# A nanobody against a metal-dependent hydrolase

The nanobody covered a largely hydrophobic helical surface and a neighbouring helix end with exposed backbone on its target, a metal-dependent hydrolase from unclassified Elusimicrobiota. All structures and changes in binding described here were computed, not measured.

Target sequence: MAACITPKRVNVKPAEAEVKFQRLVSAWAKKIHAEPSRIRFQKMTKKWASCSTAGQITFNTALFAKSRKFQEAVVVHELVHLLVPNHGKLFRSIFLSFVPVGEKIFKGVSC

Starting nanobody: EVQLVESGGGLVQAGGSLRLSCVASGIGRSLYNAAWYRQPPGNERDWVATIIGELTLSADSVKGRFTVSRDNAKNTLYLQMNSLEPEDTATYYCWDINRKIWGQGTLVTVSS

Folding the sequences together gives this model.
């Protein structure tokens, strides 16, 4: 998922893009009742996001250039890790209940 | 400061039913994302059923027999257990997923 990050276009100022992304994260966190302890933004070469055991989520700044649907899929994916960190089947069921096409979205990302 | 208290356990004959309750107190917040686990005597704690938002899921061993539900107004999680089998004998625990706290447990004993 994280490999082959090639951002090509940024149509908004970085500070504005980060604020819009933070609002997206907040909206989803409220909807699924999964609040991260801290949110960070960082350029990453191998991953779109990561989640620590303490509930800190780091999002790749390359996400600011991706589609809204891709952004939402990544956000929900990481927020569900706050609820179910190690259950493949259970995690997948919960994730798809919020983002029904999530696997298709991630499969479309070539590495 | 959040406490979870399970109740409704007891002795029941095989084929019978019980409804477990788990009440969250001390915060005025709902028990929104939550799960039931059970610990059979001498064994590890096993997942039973989970409610996340509107989604409910259960372990294959209890599917069709156990139903998890939630009453947000009462801050209460329920587990309806039907067609009980001796293998269901365990201490049942409520787990608050968001706060990562356990209740104290309620014992269910299913006799043959």
């Amino acid at each position: 998922m994280a490999a082959c990050i090639t951002p090509k276009r940024v149509n908004v100022k970085p500070a504005e893009a980060e604020v819009k992304f933070q609002r997206l994260v907040s909206a989803w966190a409220k909807k699924i009742h999964a609040e991260p302890s801290r949110i960070r933004f960082q350029k990453m070469t191998k991953k779109w996001a990561s989640c620590s055991t303490a509930g800190q989520i780091t999002f790749n700044t390359a996400l600011f250039a991706k589609s809204r649907k891709f952004q939402e899929a990544v956000v929900v994916h990481e927020l569900v890790h706050l609820l179910v960190p190690n259950h493949g089947k259970l995690f997948r069921s919960i994730f798809l209940s919020f983002v029904p096409v999530g696997e298709k979205i991630f499969k479309g990302v070539s590495c | 400061e959040v406490q979870l208290v399970e109740s409704g356990g007891g002795l029941v004959q095989a084929g019978g039913s019980l409804r477990l309750s788990c009440v969250a107190s001390g915060i005025g917040r709902s028990l929104y994302n939550a799960a039931w686990y059970r610990q059979p005597p001498g064994n590890e704690r096993d997942w039973v059923a989970t409610i996340i938002g509107e989604l409910t899921l259960s372990a294959d061993s209890v599917k069709g027999r156990f139903t998890v539900s939630r009453d947000n107004a009462k801050n209460t999680l329920y587990l309806q257990m039907n067609s009980l089998e001796p293998e269901d004998t365990a201490t049942y625990y409520c787990w608050d997923i968001n706060r990562k706290i356990w209740g104290q447990g309620t014992l269910v004993t299913v006799s043959s």

Numbering is sequential along each chain and follows no antibody scheme. Each mutant was built on the running best, initially the starting nanobody, and compared with it.

## CDR2 and its CDR1 neighbours

The first mutant combined p.Thr50Val and p.Gly53Asn in CDR2. Thr50 had only grazed target Leu90, and Gly53 had no lasting contact. The pair came out far ahead in the prediction and became the running best. Val50 settled against Leu90, while Asn53 lay against target His33 and hydrogen-bonded to the backbone of target Lys31. A better hydrophobic match and a side chain in place of glycine could both have helped, but neither substitution was tried alone.

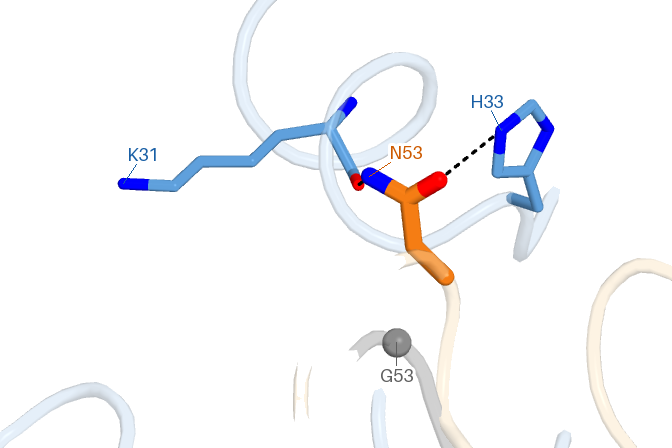
The p.Gly53Asn site, with the old residue gray, the new side chain orange, and target Lys31 and His33 blue. The close-ups each come from a single predicted structure, whose polar contacts are dashed; only those that persist from model to model count as bonds in the text.

Next came p.Asn33Asp with p.Leu55Phe. In CDR1, Asn33 had hydrogen-bonded to the target backbone at Ile32 and His33 and touched target Leu83; in CDR2, Leu55 had rested on target Ser97 and Phe98. The predicted loss was large. Phe55 kept those partners, but Asp33 retained only a hydrogen bond to His33, and binder Asn53 lost its backbone bond. Aspartate lacks the amide's hydrogen-bond donor, making it the likelier culprit, though the pairing left that unproven.

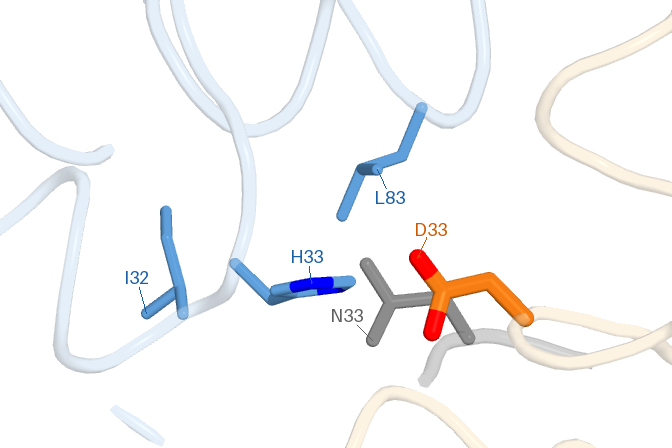
The p.Asn33Asp site with target Ile32, His33 and Leu83.

On its own, p.Leu55Lys replaced the same leucine over target Ser97 and Phe98. It ranked about the same and was not kept. Lysine preserved both contacts, presumably through its aliphatic stem, and hydrogen-bonded to the Ser97 backbone. Packing lost at binder Asn33 and Asn53 may have offset that bond.

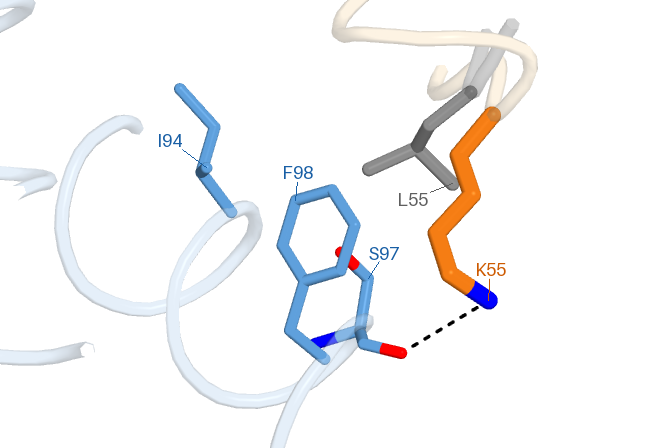
The p.Leu55Lys site with target Ile94, Ser97 and Phe98.

Further along CDR2, p.Leu57Trp enlarged a residue lying against target Ser93 and Ile94. The prediction hardly moved, so leucine stayed. The indole extended to target Ser97 and hydrogen-bonded to it, but binder Asn33, Asn53 and Leu55 each lost some packing, suggesting an even trade.

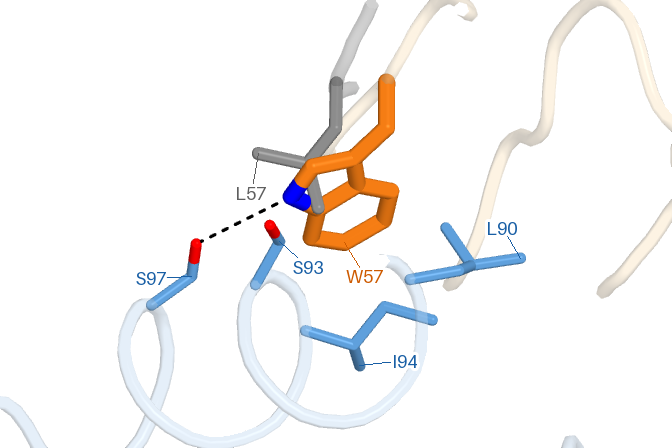
The p.Leu57Trp site with target Leu90, Ser93, Ile94 and Ser97.

## Around target His33

In CDR1, p.Tyr32Ile replaced a ring that had leaned on target His33. This mutant outperformed the running best in silico and took its place. The isoleucine touched the same histidine, so an aromatic ring seemed unnecessary, but the contacts did not explain the gain.

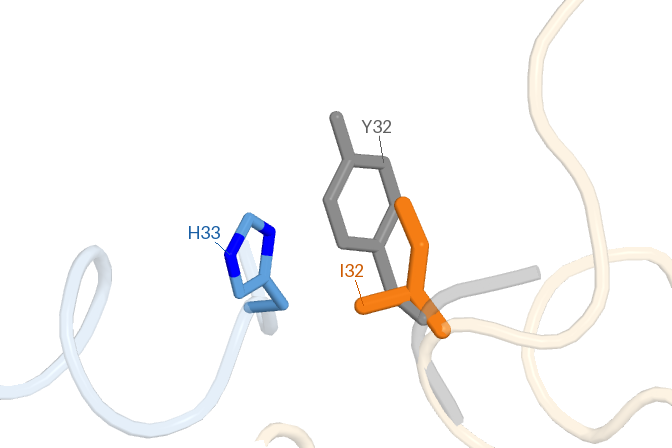
The p.Tyr32Ile site with target His33.

The substitution p.Asn98Arg altered a CDR3 residue hydrogen-bonded to the backbone of target His33. It ranked worse. Arginine found no stable partner, and binder Asn33 lost its bond to the backbone of target Ile32. In this background, the long side chain may have disturbed the neighbouring polar contacts.

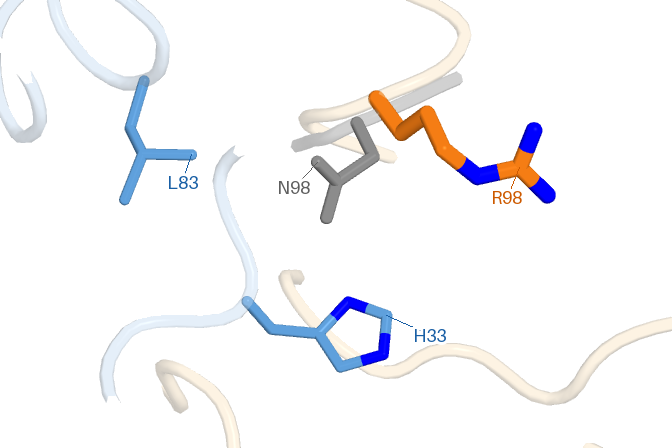
The p.Asn98Arg site with target His33 and Leu83.

Back in CDR2, p.Asn53Thr exchanged the residue that bonded to the target's Lys31 backbone and touched its His33. The two designs were roughly level in the prediction, and asparagine remained. Threonine gave up the bond but nestled against target Ile32 and His33, while binder Lys100 gained a bond to the backbone of target Leu82. The Lys31 bond therefore looked replaceable.

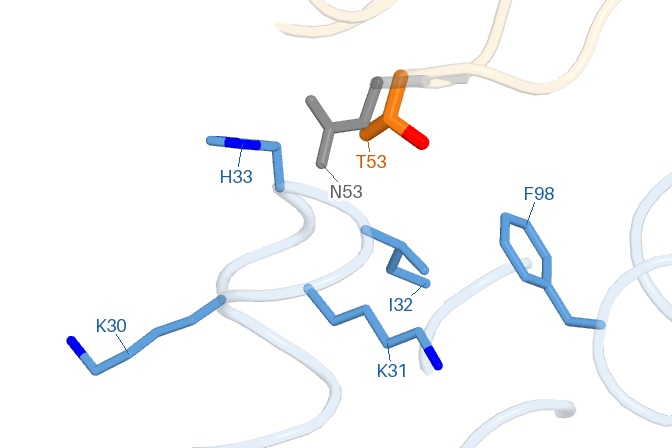
The p.Asn53Thr site with target Lys31, Ile32 and His33.

## The loops meeting at target Leu83

In CDR3, p.Ile97Leu moved the branch point of a side chain resting on target Leu83. The result was a predicted gain, and this mutant became the running best. Leu97 kept that contact, and binder Lys100 picked up a hydrogen bond to the backbone of target Leu82. Leucine's shape may have seated the loop more comfortably.

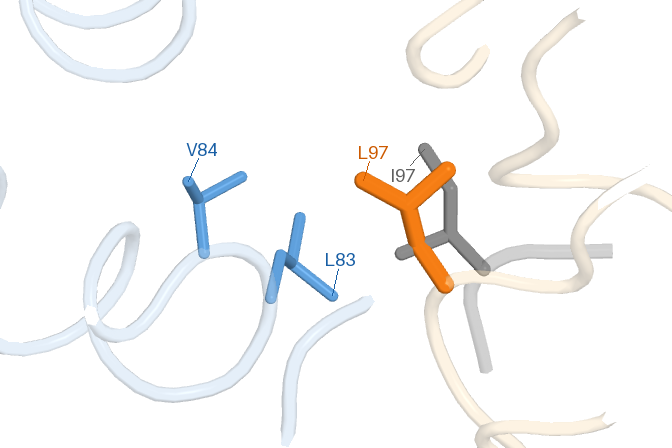
The p.Ile97Leu site with target Leu83 and Val84.

On this background, p.Ala34Val was paired with p.Asn98Arg. The binder's Ala34, in CDR1, had no persistent contact, whereas Asn98 still bonded to the backbone of target His33. There was little predicted change, and neither was retained. Val34 did not engage the target, and Arg98 merely brushed target Leu83. The contacts did not show what made up for the missing bond.

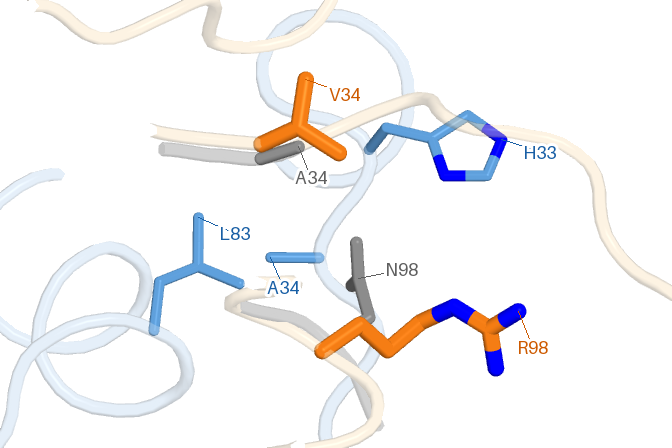
The p.Asn98Arg and p.Ala34Val sites with target His33, Ala34 and Leu83.

With p.Asn33Leu, a hydrocarbon of similar size replaced the amide that held the target's Ile32 and His33 backbone and touched its Leu83. The mutant fell far behind in the prediction. Leucine touched His33 and Leu83 but made neither hydrogen bond. Binder Asn53 and Asn98 lost their backbone bonds too, and binder Ile52 left Leu83, suggesting that Asn33 had helped position all three loops.

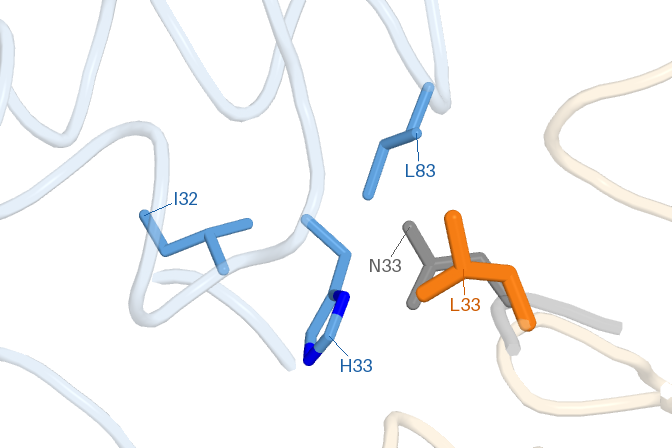
The p.Asn33Leu site with target Ile32, His33 and Leu83.

Then p.Asn98Arg was tried alone beside Leu97, again replacing the amide bonded to the backbone of target His33. This time it ranked about level, and it was not adopted. Arg98 only skimmed target Leu83, but binder Asn33 kept its bond to target Ile32. That difference may explain why arginine was tolerated here and not beside Ile97.

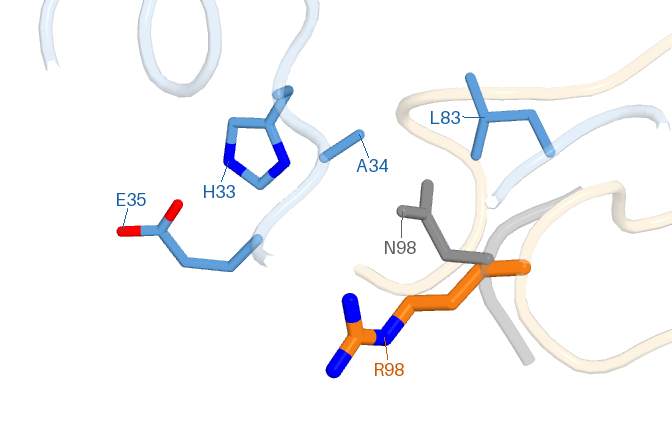
The p.Asn98Arg site with target His33, Ala34, Glu35 and Leu83.

In CDR2, p.Ile52Leu reshaped a side chain that spanned target Leu83, Ile94 and Phe98. It underperformed in silico. Leucine no longer reached Leu83, and binder Asn53 switched its hydrogen bond from the target's Lys31 backbone to His33. Isoleucine's branching probably suited this hydrophobic patch better.

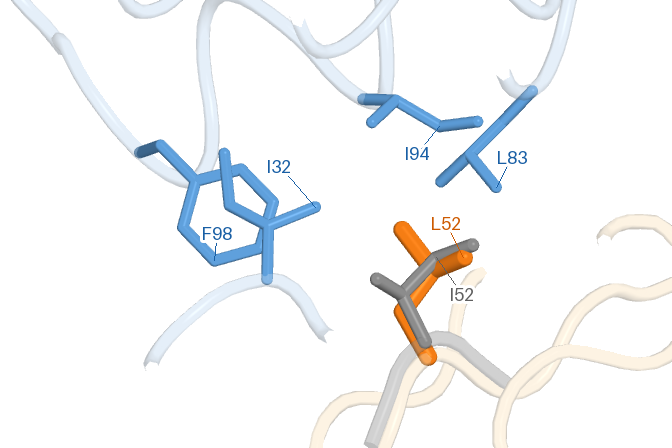
The p.Ile52Leu site with target Ile32, Leu83, Ile94 and Phe98.

## Across the three CDRs

The substitution p.Gly28Ser added a side chain at a CDR1 position with no regular target contact. The ranking was essentially unchanged, and glycine stayed. Serine found no partner either, probably because it lay too far from the target.

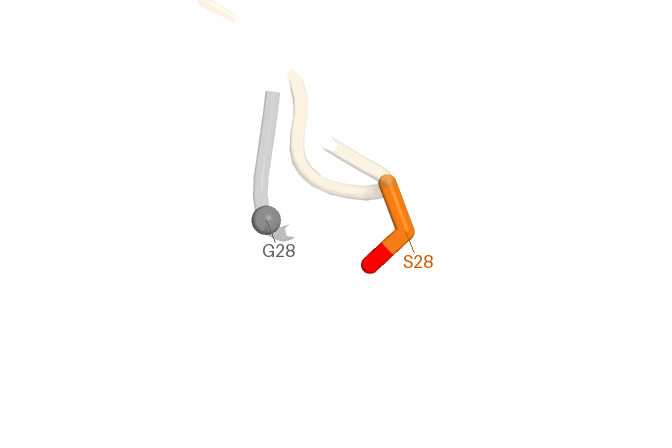
The p.Gly28Ser site, with no target residue close enough to be drawn.

Next, p.Leu55Val shortened the CDR2 residue covering target Ser97 and Phe98. It brought no clear predicted gain or loss and was set aside. Valine lost Ser97 but kept Phe98, as had every residue tried here, so that contact may have been sufficient.

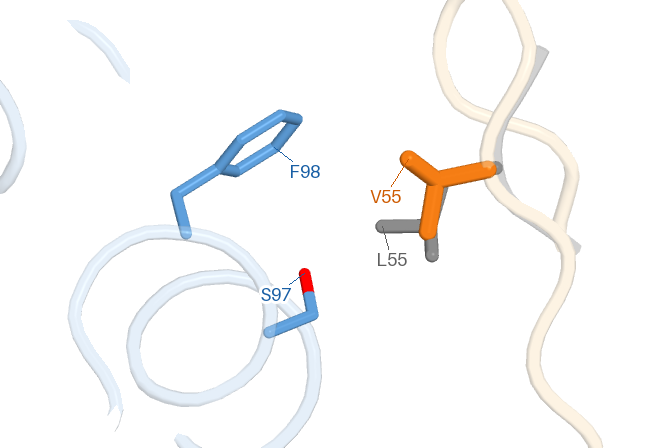
The p.Leu55Val site with target Ser97 and Phe98.

In CDR3, p.Lys100Arg replaced a lysine hydrogen-bonded to the target backbone at Leu82 and Leu83. It performed about equally in silico, leaving lysine in place. Arginine kept the Leu82 bond and exchanged the other for contact with target Pro85. Either long, positively charged donor seemed to suit this exposed backbone.

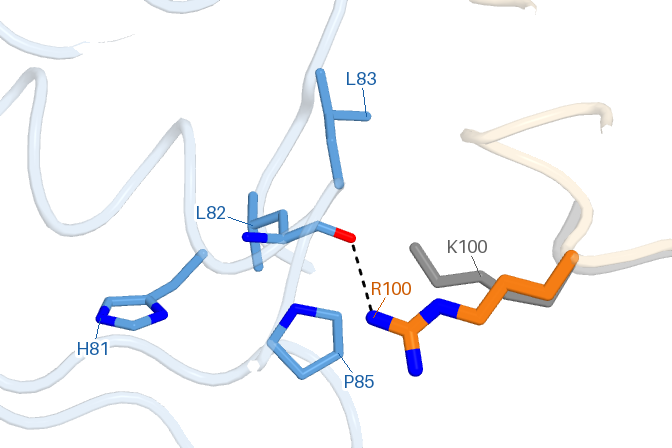
The p.Lys100Arg site with target Leu82, Leu83 and Pro85.

The substitution p.Asn33His put an imidazole where the amide had bonded to the target's Ile32 and His33 backbone and touched its Leu83. The mutant came out behind in the prediction. The new histidine kept the bond to target His33 and the Leu83 contact but missed target Ile32, and binder Asn53 and Asn98 lost their backbone bonds. The ring apparently reproduced only part of the amide's geometry.

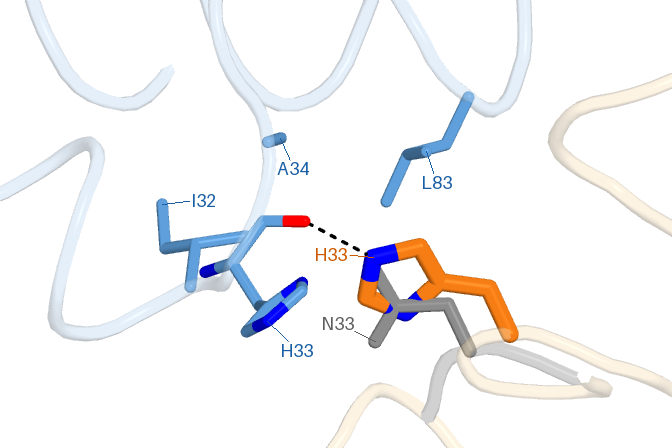
The p.Asn33His site with target Ile32, His33, Ala34 and Leu83.

## The whole interface

The overall best design carried p.Tyr32Ile, p.Thr50Val, p.Gly53Asn and p.Ile97Leu. It ranked far better than the starting nanobody, and its interface was predicted with confidence.

Final nanobody: EVQLVESGGGLVQAGGSLRLSCVASGIGRSLINAAWYRQPPGNERDWVAVIINELTLSADSVKGRFTVSRDNAKNTLYLQMNSLEPEDTATYYCWDLNRKIWGQGTLVTVSS

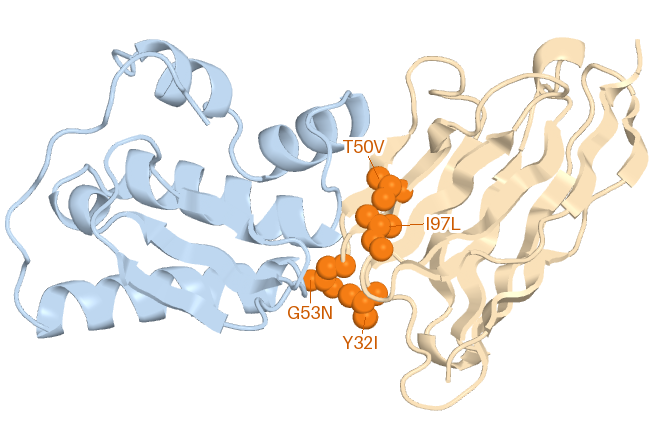
The final complex, with the target pale blue, the binder pale orange, and side chains that differ from the start as orange spheres.

Above all, the predictions favored asparagine at binder position 33, bonded to the target backbone at Ile32 and His33. Every mutant that lost the Ile32 bond ranked worse. Nearby, they accepted asparagine or threonine at binder position 53 and lysine or arginine at 100.

For packing, they favored aliphatic side chains of particular shapes: Ile52 across target Leu83, Ile94 and Phe98, Leu97 on Leu83, and isoleucine at binder position 32 against target His33. Binder Val50 and framework Trp47 covered target Leu90, although their separate contributions were not tested. Binder positions 55 and 57 were more permissive, and extra hydrogen bonds there brought no predicted gain.

The changes to avoid, by these predictions, were replacing binder Asn33, putting leucine at position 52, and introducing arginine at 98 while isoleucine occupied 97.